Designing a minibinder for an acidic site on ribonuclease VapC

This site on ribonuclease VapC, from unclassified Betaproteobacteria, places a run of carboxylates beside exposed aliphatic and aromatic side chains. A binder has to cover the nonpolar surface without stranding charged groups away from water. All structures and binding effects described here come from computation, and none has been measured.

Target sequence: MATTVERALNRHRLVALDTSVLIYYLEASPTFGKAANAVLRAVARARVAAIASELVLLELLVAPLRKQLQDAADEIELTLTHFPNLTLAPITRSVLLRAAEIRARYELRTPDAIMLATAVESGATLAITNDKTWQKVNECEILLLRDVQA

Starting design, a 71-residue minibinder: MREKIRELAENGENYTDEEKIRLYEELLPEAERREAEASKNPDKAEEEIIYARRIIIIESGLREAERAARQ

Modelled complex:
């Protein structure tokens, strides 16, 4: 069932963002770009705080760096590092130990487990993704971006 | 423009609140002008988005500096 960004976020103070949400936002994706933009606008306007793992920098910078597009890489880093009310959380030992538990329990890939562990360790009550495999996780509520009406 | 936004955001401790207000107020109309110009050309959609995001960062920095100056 589709929901608005406002309805989806109003019960939460801190939400975690999967890399794919940031990809859709940065690329202005024709399919999910509007939903991703609505989420990030809510964050920019302080309707909710957001957290993402610093791992997202690694995942997002590889493509522009591989193409030697340093200006694009710098723009991505600027946007993510200084976006208002968005925190890029370090990958601490506590996060890694939690990620191992999550990966063992739900058979998630290592990057997903790190991102969910970051959400849990940071106290985020909602994690936003477009990956259905996250829905089996019980540690926080999961919102699929495809279910969001801009 | 990007380097100046980064300098203010990362090294804001080196500026007074009033200096930050002035510098952000110089950046904002330029970013708005470039976003508006890019919005008129569908071939410049990426440019429009870049400036829209810079505006978000600039406005947030300006509002923070204004709040700090009043306290």
């Amino acid at each position: 069932m589709a929901t608005t960004v406002e309805r989806a976020l109003n019960r939460h103070r801190l939400v975690a963002l999967d890399t794919s949400v940031l990809i859709y936002y940065l690329e202005a994706s024709p399919t999910f770009g509007k939903a991703a933009n609505a989420v990030l606008r809510a964050v920019a306007r302080a309707r909710v705080a957001a957290i993402a793992s610093e791992l997202v920098l690694l995942e997002l910078l590889v493509a522009p760096l591989r193409k030697q597009l340093q200006d694009a890489a710098d723009e991505i880093e600027l946007t993510l590092t200084h976006f208002p009310n968005l925190t890029l959380a370090p990958i601490t030992r506590s996060v890694l130990l939690r990620a191992a538990e999550i990966r063992a329990r739900y058979e998630l890939r290592t990057p997903d487990a790190i991102m969910l562990a970051t959400a849990v360790e940071s106290g985020a009550t909602l994690a936003i993704t477009n990956d259905k495999t996250w829905q089996k996780v019980n540690e926080c509520e999961i919102l699929l971006l495809r279910d969001v009406q801009a | 423009m990007r380097e100046k936004i980064r300098e203010l955001a990362e090294n804001g401790e080196n500026y007074t609140d009033e200096e930050k207000i002035r510098l952000y107020e110089e950046l904002l109309p330029e970013a708005e002008r470039r976003e508006a110009e890019a919005s008129k050309n569908p071939d410049k959609a990426e440019e429009e988005i870049i400036y829209a995001r810079r505006i978000i960062i600039i406005e947030s920095g300006l509002r923070e500096a204004e709040r700090a100056a009043r306290q």

The binder starts with helices 1 and 3 against the target. From helix 1, R2 forms salt bridges with the target's D71, D74 and E75, while I5, R6, A9 and E10 line up along the target's L78 and H82. Helix 3 extends from the target's Y25 and L26, past E75, to the loop residues F83 and P84. Each step changes the binder and is compared with the incumbent, the best design up to that point.

Step 1. A9L, in helix 1, is predicted to bind far worse. Alanine rests against the target's H82, whereas the leucine variant cannot be placed reliably on the target. Crowding by the larger side chain is possible in this particular design, but there are no dependable contacts to check. The starting design remains the incumbent.

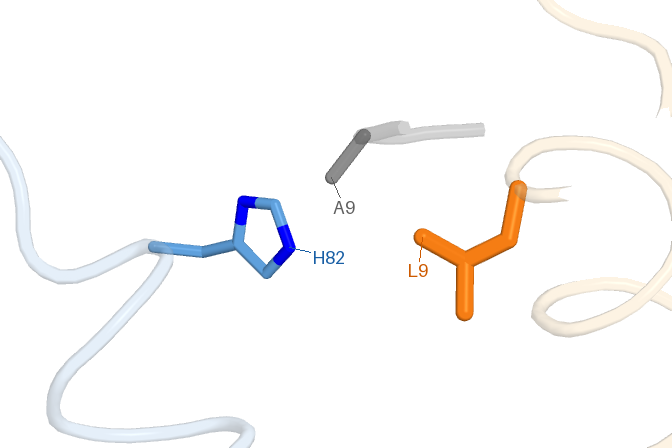
A9L beside target H82, with the variant laid onto the earlier design's pose; in close-ups the old side chain is gray, the new one orange and target residues blue. Only one of the repeated predictions is pictured each time, with dashes for its possible hydrogen bonds; the discussion ignores those that don't recur across predictions.

Step 2. With I5P and R6M, predicted affinity decreases sharply. Both original residues touch the target's L78, and R6 also hydrogen-bonds to the backbone of D74. The variant has no trustworthy docked position. Proline tends to disrupt helices and methionine cannot donate that hydrogen bond, so either could be responsible. Neither is kept.

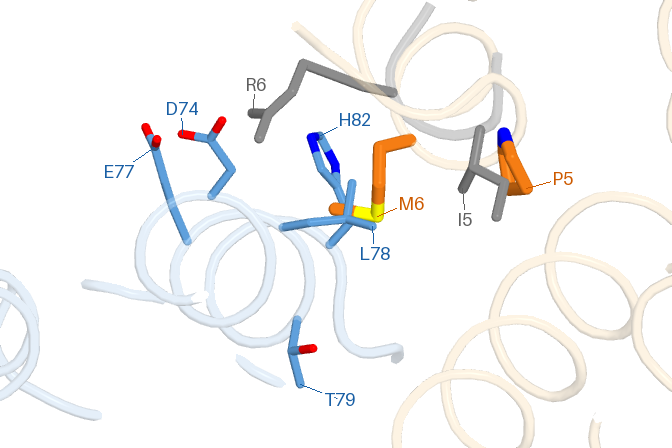
I5P and R6M, laid onto the earlier design's pose, near target D74, L78 and H82.

Step 3. R53N, in helix 3, is predicted to bind better. Arginine reaches the backbone of the target's Y25 and L26; asparagine instead hydrogen-bonds to Y25 and lies against Y25 and T79. Binder residues E46, I49 and I56 gain contacts with the target's E27, Y25 and A44, respectively, suggesting that the shorter polar residue lets the helix settle more fully. This becomes the incumbent.

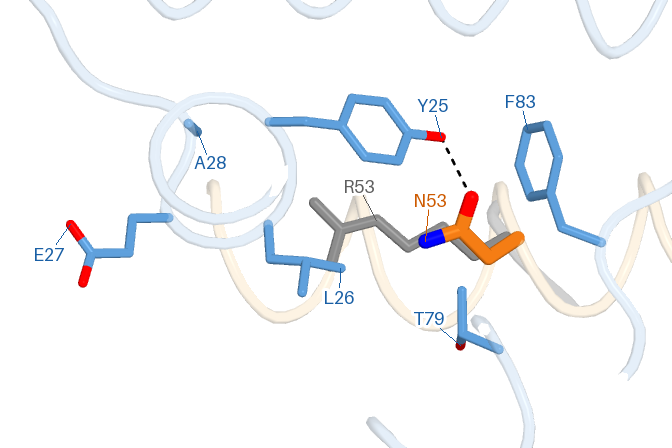
R53N with target Y25, L26 and T79.

Step 4. Predicted affinity increases with E26A and I49N. Binder position 26, in helix 2, has no lasting contact with the target in either form. At 49, nonpolar contact with the target's Y25 gives way to a hydrogen bond to its backbone. That bond is a plausible source of the gain, although the changes are not tested separately. Both are carried forward.

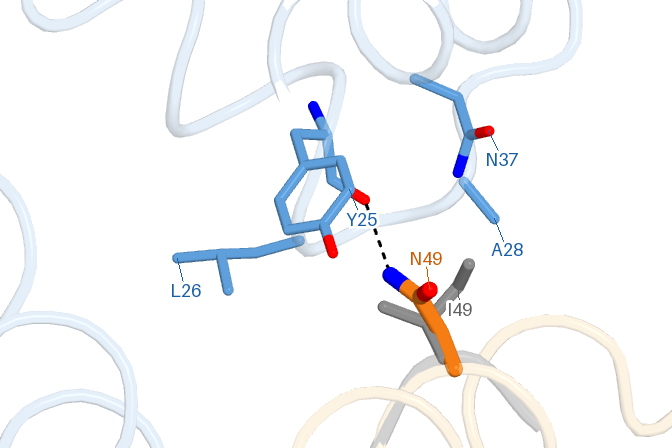
I49N with target Y25, L26, A28 and N37.

Step 5. The variant carrying R2H and A45L is predicted to bind worse. Histidine still touches the target's D74 and L78 and hydrogen-bonds to E75, but arginine's salt bridges to D71, D74 and E75 are gone. The binder's L45 meets the target's A28 more fully than alanine does. Losing positive charge beside the acids probably outweighs that contact, and the incumbent stays.

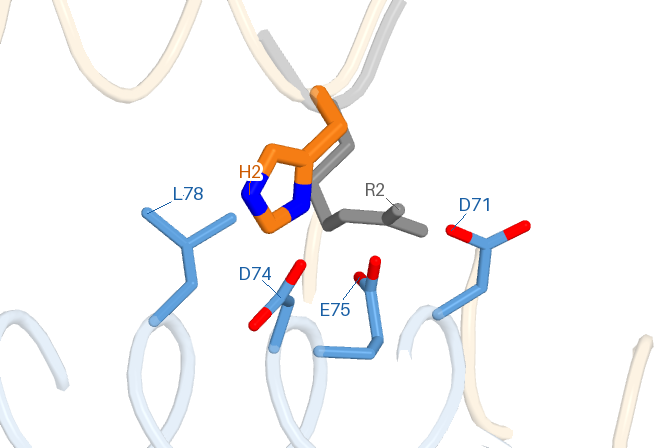
R2H with target D71, D74, E75 and L78.

Step 6. E46Y, N49R and I56T together leave predicted affinity about the same. Y46 only grazes the target's L26, E27 and A72, where glutamate sits against E27. R49 preserves the backbone bond to the target's Y25 and adds contact with Y25, A28 and N37. T56 keeps the target's F83 and P84 but loses A44. Gains and losses may cancel, and none of these changes is adopted.

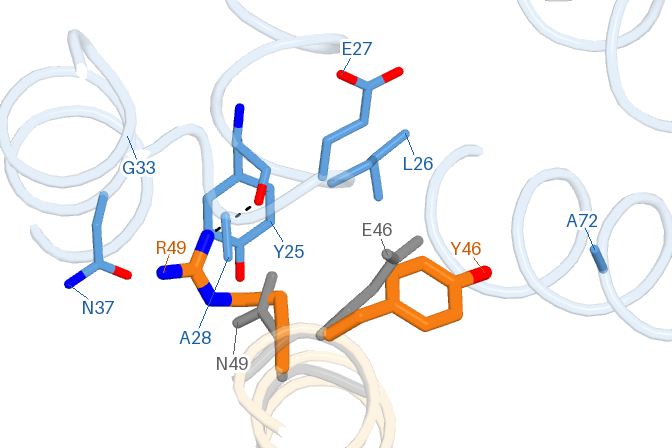
N49R and E46Y with target Y25, E27, A28, N37 and A72.

Step 7. E46M with I57L is predicted to bind better. Each keeps its target partners, E27 for position 46 and L78 and H82 for position 57. Methionine removes a negative charge beside E27, and leucine may fit its surface better, but their contributions cannot be separated. In helix 1, R6 gains a salt bridge to the target's E77, E10 comes near that same acid, and R2 loses its bridge to D74 while lying closer against D71. The pair enters the incumbent.

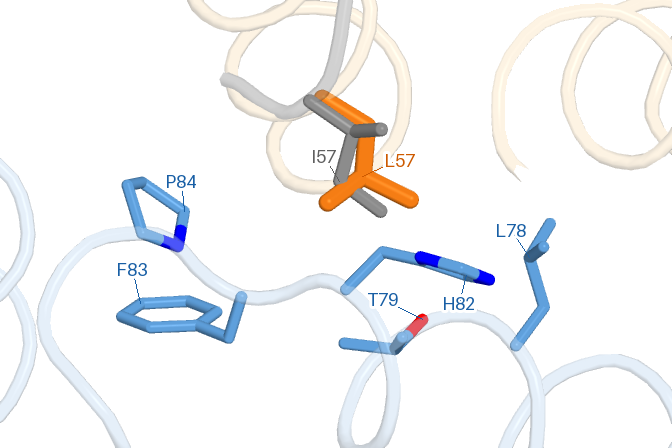
I57L with target L78, H82, F83 and P84.

Step 8. R6V causes a large decrease in predicted affinity. Valine still touches the target's L78 but can make neither the hydrogen bond to the D74 backbone nor the salt bridge to E77. The binder's R2 regains its bridge to D74, evidently without compensating. As a lone change, this points to arginine's polar end as an important part of the interface. R6 is retained.

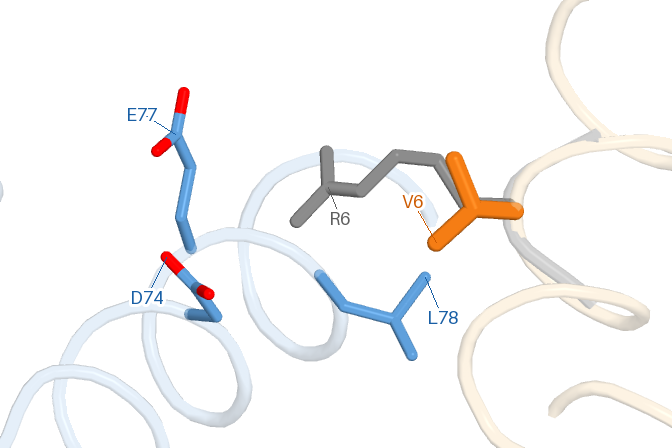
R6V with target D74, E77 and L78.

Step 9. Predicted affinity decreases with R2K and R54Q. Lysine keeps the salt bridge to the target's D71 but gives up the bridge to E75 and the contact with L78. Glutamine at 54 reduces another E75 salt bridge to a neutral hydrogen bond. E75 is thus left without a charged partner, a likely cost to which both changes contribute. The incumbent is unchanged.

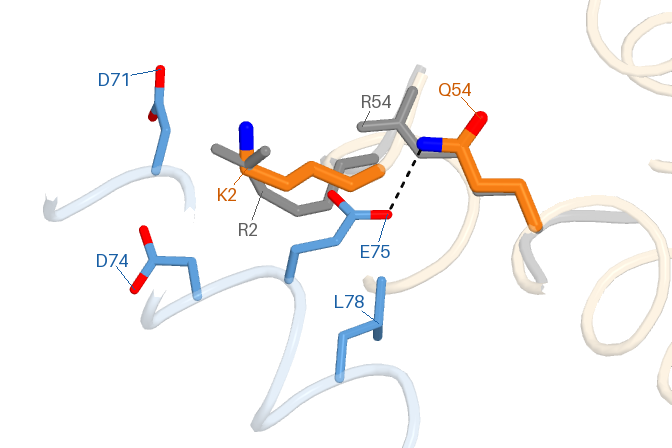
R2K and R54Q with target D71, D74, E75 and L78.

Step 10. Combining R2N and R6Q gives a design predicted to bind far worse. N2 hydrogen-bonds to the target's E75 and both amides touch L78, but the salt bridges from these positions disappear, as does the bond to the D74 backbone. Neutral polar groups appear to be poor substitutes on this acidic helix. Both arginines stay.

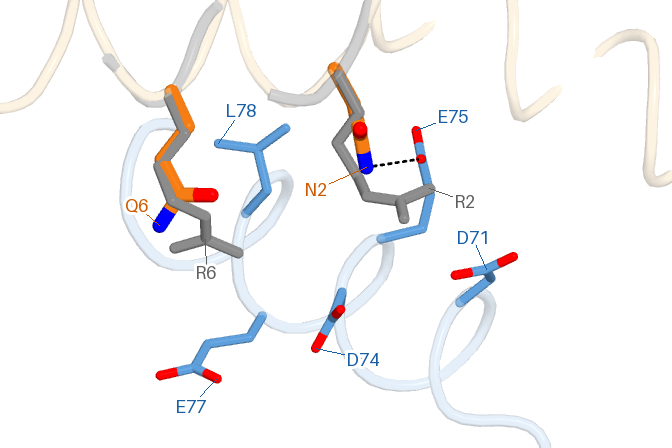
R2N and R6Q with target D71, D74, E75, E77 and L78.

Step 11. I50V makes no appreciable difference to predicted affinity. Valine rests against the target's E75 just as isoleucine does, so the extra methylene seems to contribute little. The incumbent keeps I50.

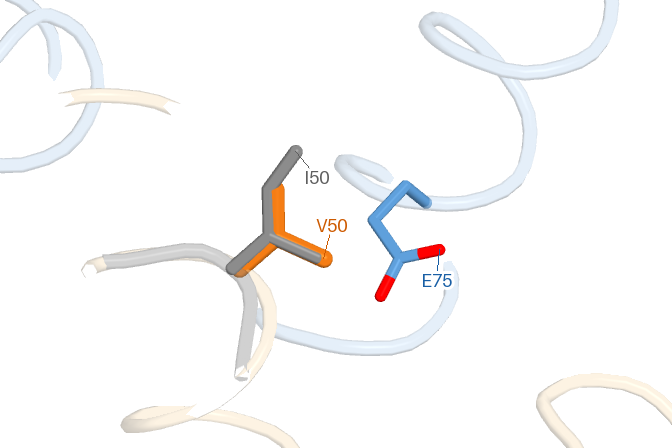
I50V beside target E75.

Step 12. R6K with E10R is predicted to bind far worse. K6 retains contact with the target's L78 but loses the D74 backbone bond and the E77 salt bridge. R10 pairs with E77, removing an acid-to-acid approach, yet gives up glutamate's hydrogen bond and contact with H82. The charges look better matched, so the lost bonds probably matter more than net charge. Both changes are dropped.

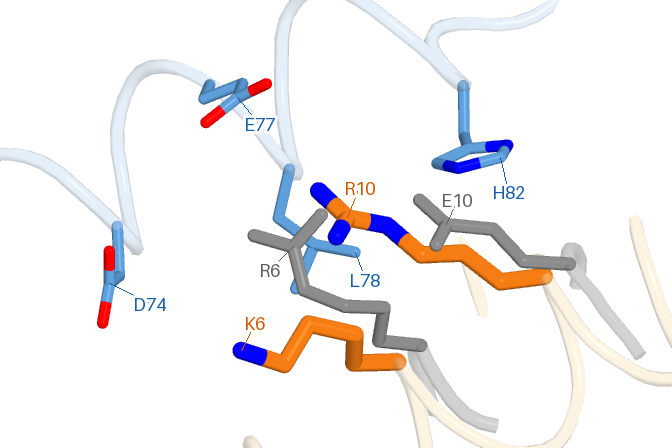
R6K and E10R with target D74, E77, L78 and H82.

Step 13. Predicted affinity decreases greatly with R6V, R54N and I56W. V6 only skims the target's L78 and H82, and N54 no longer reaches E75. W56 spreads over the target's Y25, L40, R41, A44 and F83 but leaves P84. The binder's R2 shifts from D71 toward T79, and its N49 gains contact with Y25 and N37. Since R6V alone is predicted to be very costly, tryptophan cannot be judged from this result. The incumbent stands.

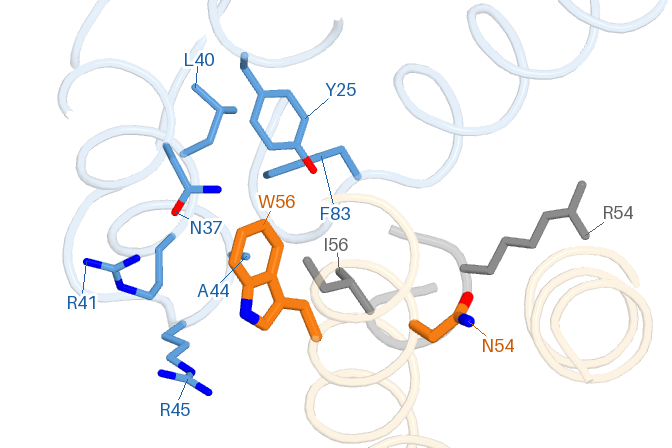
I56W and R54N with target Y25, L40, R41, A44 and F83.

Step 14. A9L, R22A and A52S together are predicted to bind better. L9 lies against the target's H82, as alanine does, while binder positions 22 and 52 make no persistent target contact before or after. R2 recovers its salt bridge to the target's D74 and lies less closely against D71. The contacts do not explain the contrast with step 1; leucine's effect apparently depends on the accompanying or intervening changes. All three join the incumbent.

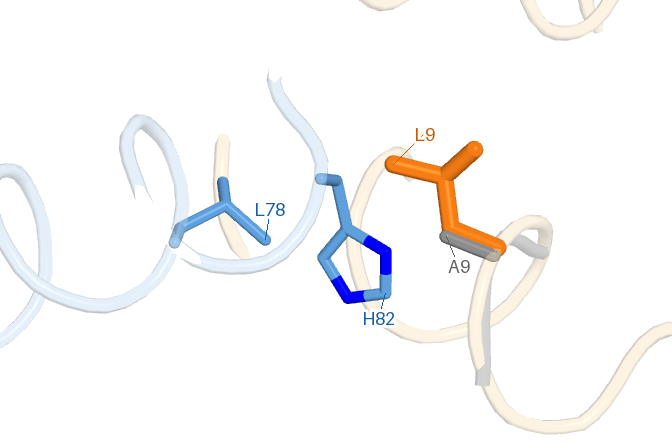
A9L with target L78 and H82.

Step 15. With N49H and S60K, predicted affinity is essentially unchanged. H49 keeps the bond to the target's Y25 backbone and adds contact with Y25 and L26. K60 stays against the target's P84 and adds a hydrogen bond to the H82 backbone. These additions lie toward the ends of the site, where competition from water may limit their value. Neither is carried forward.

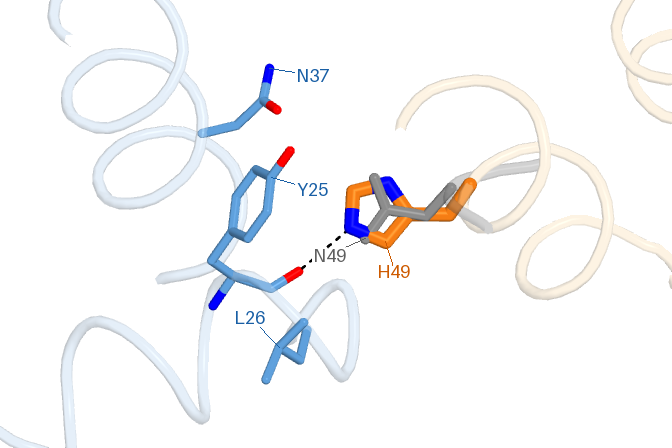
N49H with target Y25, L26 and N37.

Step 16. The N53V and S60N variant is predicted to bind far worse. Valine touches the target's T79 and F83 but loses Y25 and the hydrogen bond to it, while N60 only brushes P84. The binder's M46 moves from the target's E27 to L26 and I76, R6 loses its D74 backbone bond, and I56 leaves A44. Together with step 3, this suggests that asparagine at 53 helps seat the binder, though S60N may share the blame. The incumbent is retained.

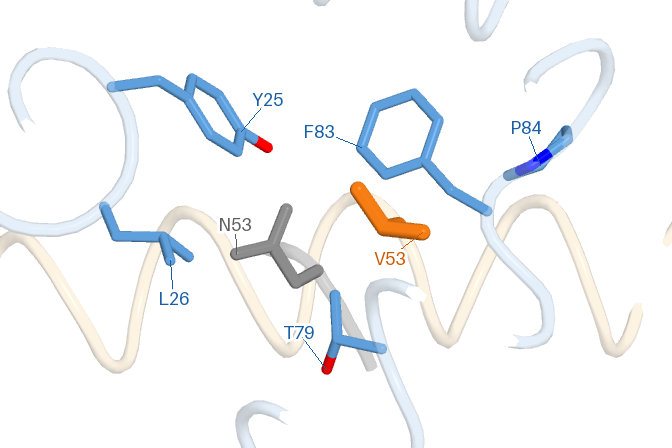
N53V with target Y25, T79 and F83.

Step 17. L9D and N49D bring a steep decrease in predicted affinity, and the model no longer settles on a credible complex. The first puts a charge where leucine covers the target's H82. The second removes the donor for the bond to the Y25 backbone. Both add negative charge facing an acidic site, so either might account for the loss. Both are discarded.

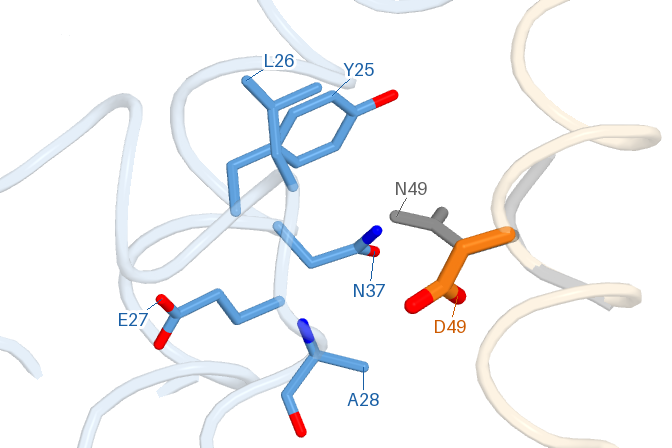
N49D, laid onto the earlier design's pose, near target Y25, E27 and N37.

Step 18. A45Y is predicted to bind about as well as the incumbent. Tyrosine turns a glancing contact with the target's A28 into a fuller one, but covering this small loop residue seems to offer little. The binder keeps A45.

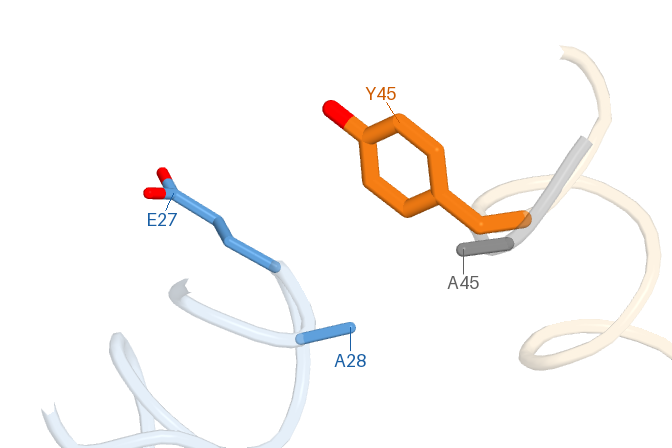
A45Y with target E27 and A28.

Step 19. For I5V with I56T, predicted affinity decreases by a large margin. I5 by now only just reaches the target's L78, and valine loses steady contact. T56 keeps the target's P84 but loses A44 and F83. Reduced nonpolar coverage is a plausible cause. However, I56T also appears in the neutral step 6, where it keeps F83, so it cannot simply be assigned the loss. Neither change is kept.

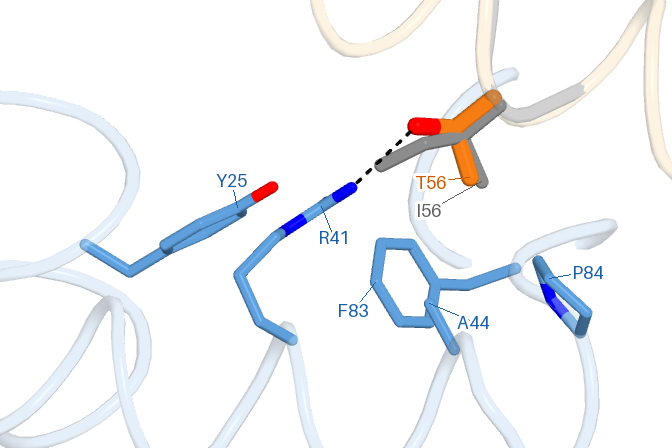
I56T with target A44, F83 and P84.

The best design overall is the incumbent from step 14, which carries A9L, R22A, E26A, E46M, I49N, A52S, R53N and I57L. It is predicted to bind far better than the starting design, and its interface is modelled with confidence.

Final design: MREKIRELLENGENYTDEEKIALYEALLPEAERREAEASKNPDKAMEENIYSNRIILIESGLREAERAARQ

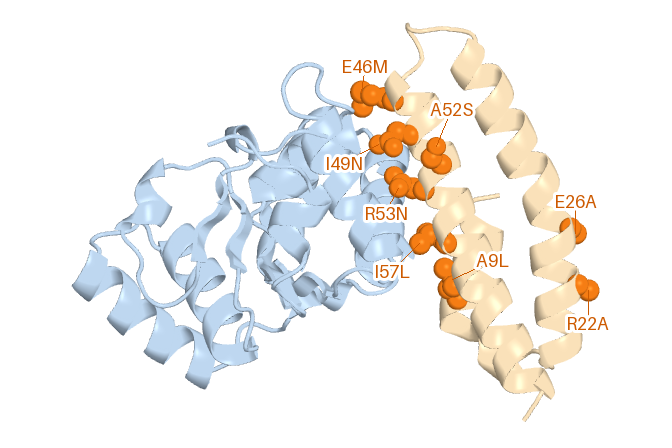
The whole final complex, with the target pale blue, the binder pale orange and the side chains that differ from the start as orange spheres.

The predictions favor arginines facing the target's acidic helix: R2 for D71, D74 and E75, R6 for E77 and the D74 backbone, and R54 for E75. The evidence is clearest for R6, whose replacement alone is very costly; R2 and R54 are changed only in combinations. Variants with lysine at 2 or 6 are also predicted to bind worse.

Beside the target's Y25, the predictions favor a short polar side chain at binder position 53, specifically asparagine, and a hydrogen-bond donor at 49, where asparagine, arginine and histidine all reach the backbone. The target's L78, H82, F83 and P84 appear to suit aliphatic cover from the binder's L57 and I56, with L9 acceptable in the final background. Binder E10 bonds to H82 despite its proximity to E77, and neutral M46 sits against E27.

The modelled results argue against removing those arginines, putting proline in helix 1, introducing acids at 9 and 49 together, or trimming 5 and 56 together. Added contact at binder positions 45 and 60 brings no predicted gain in the variants tried.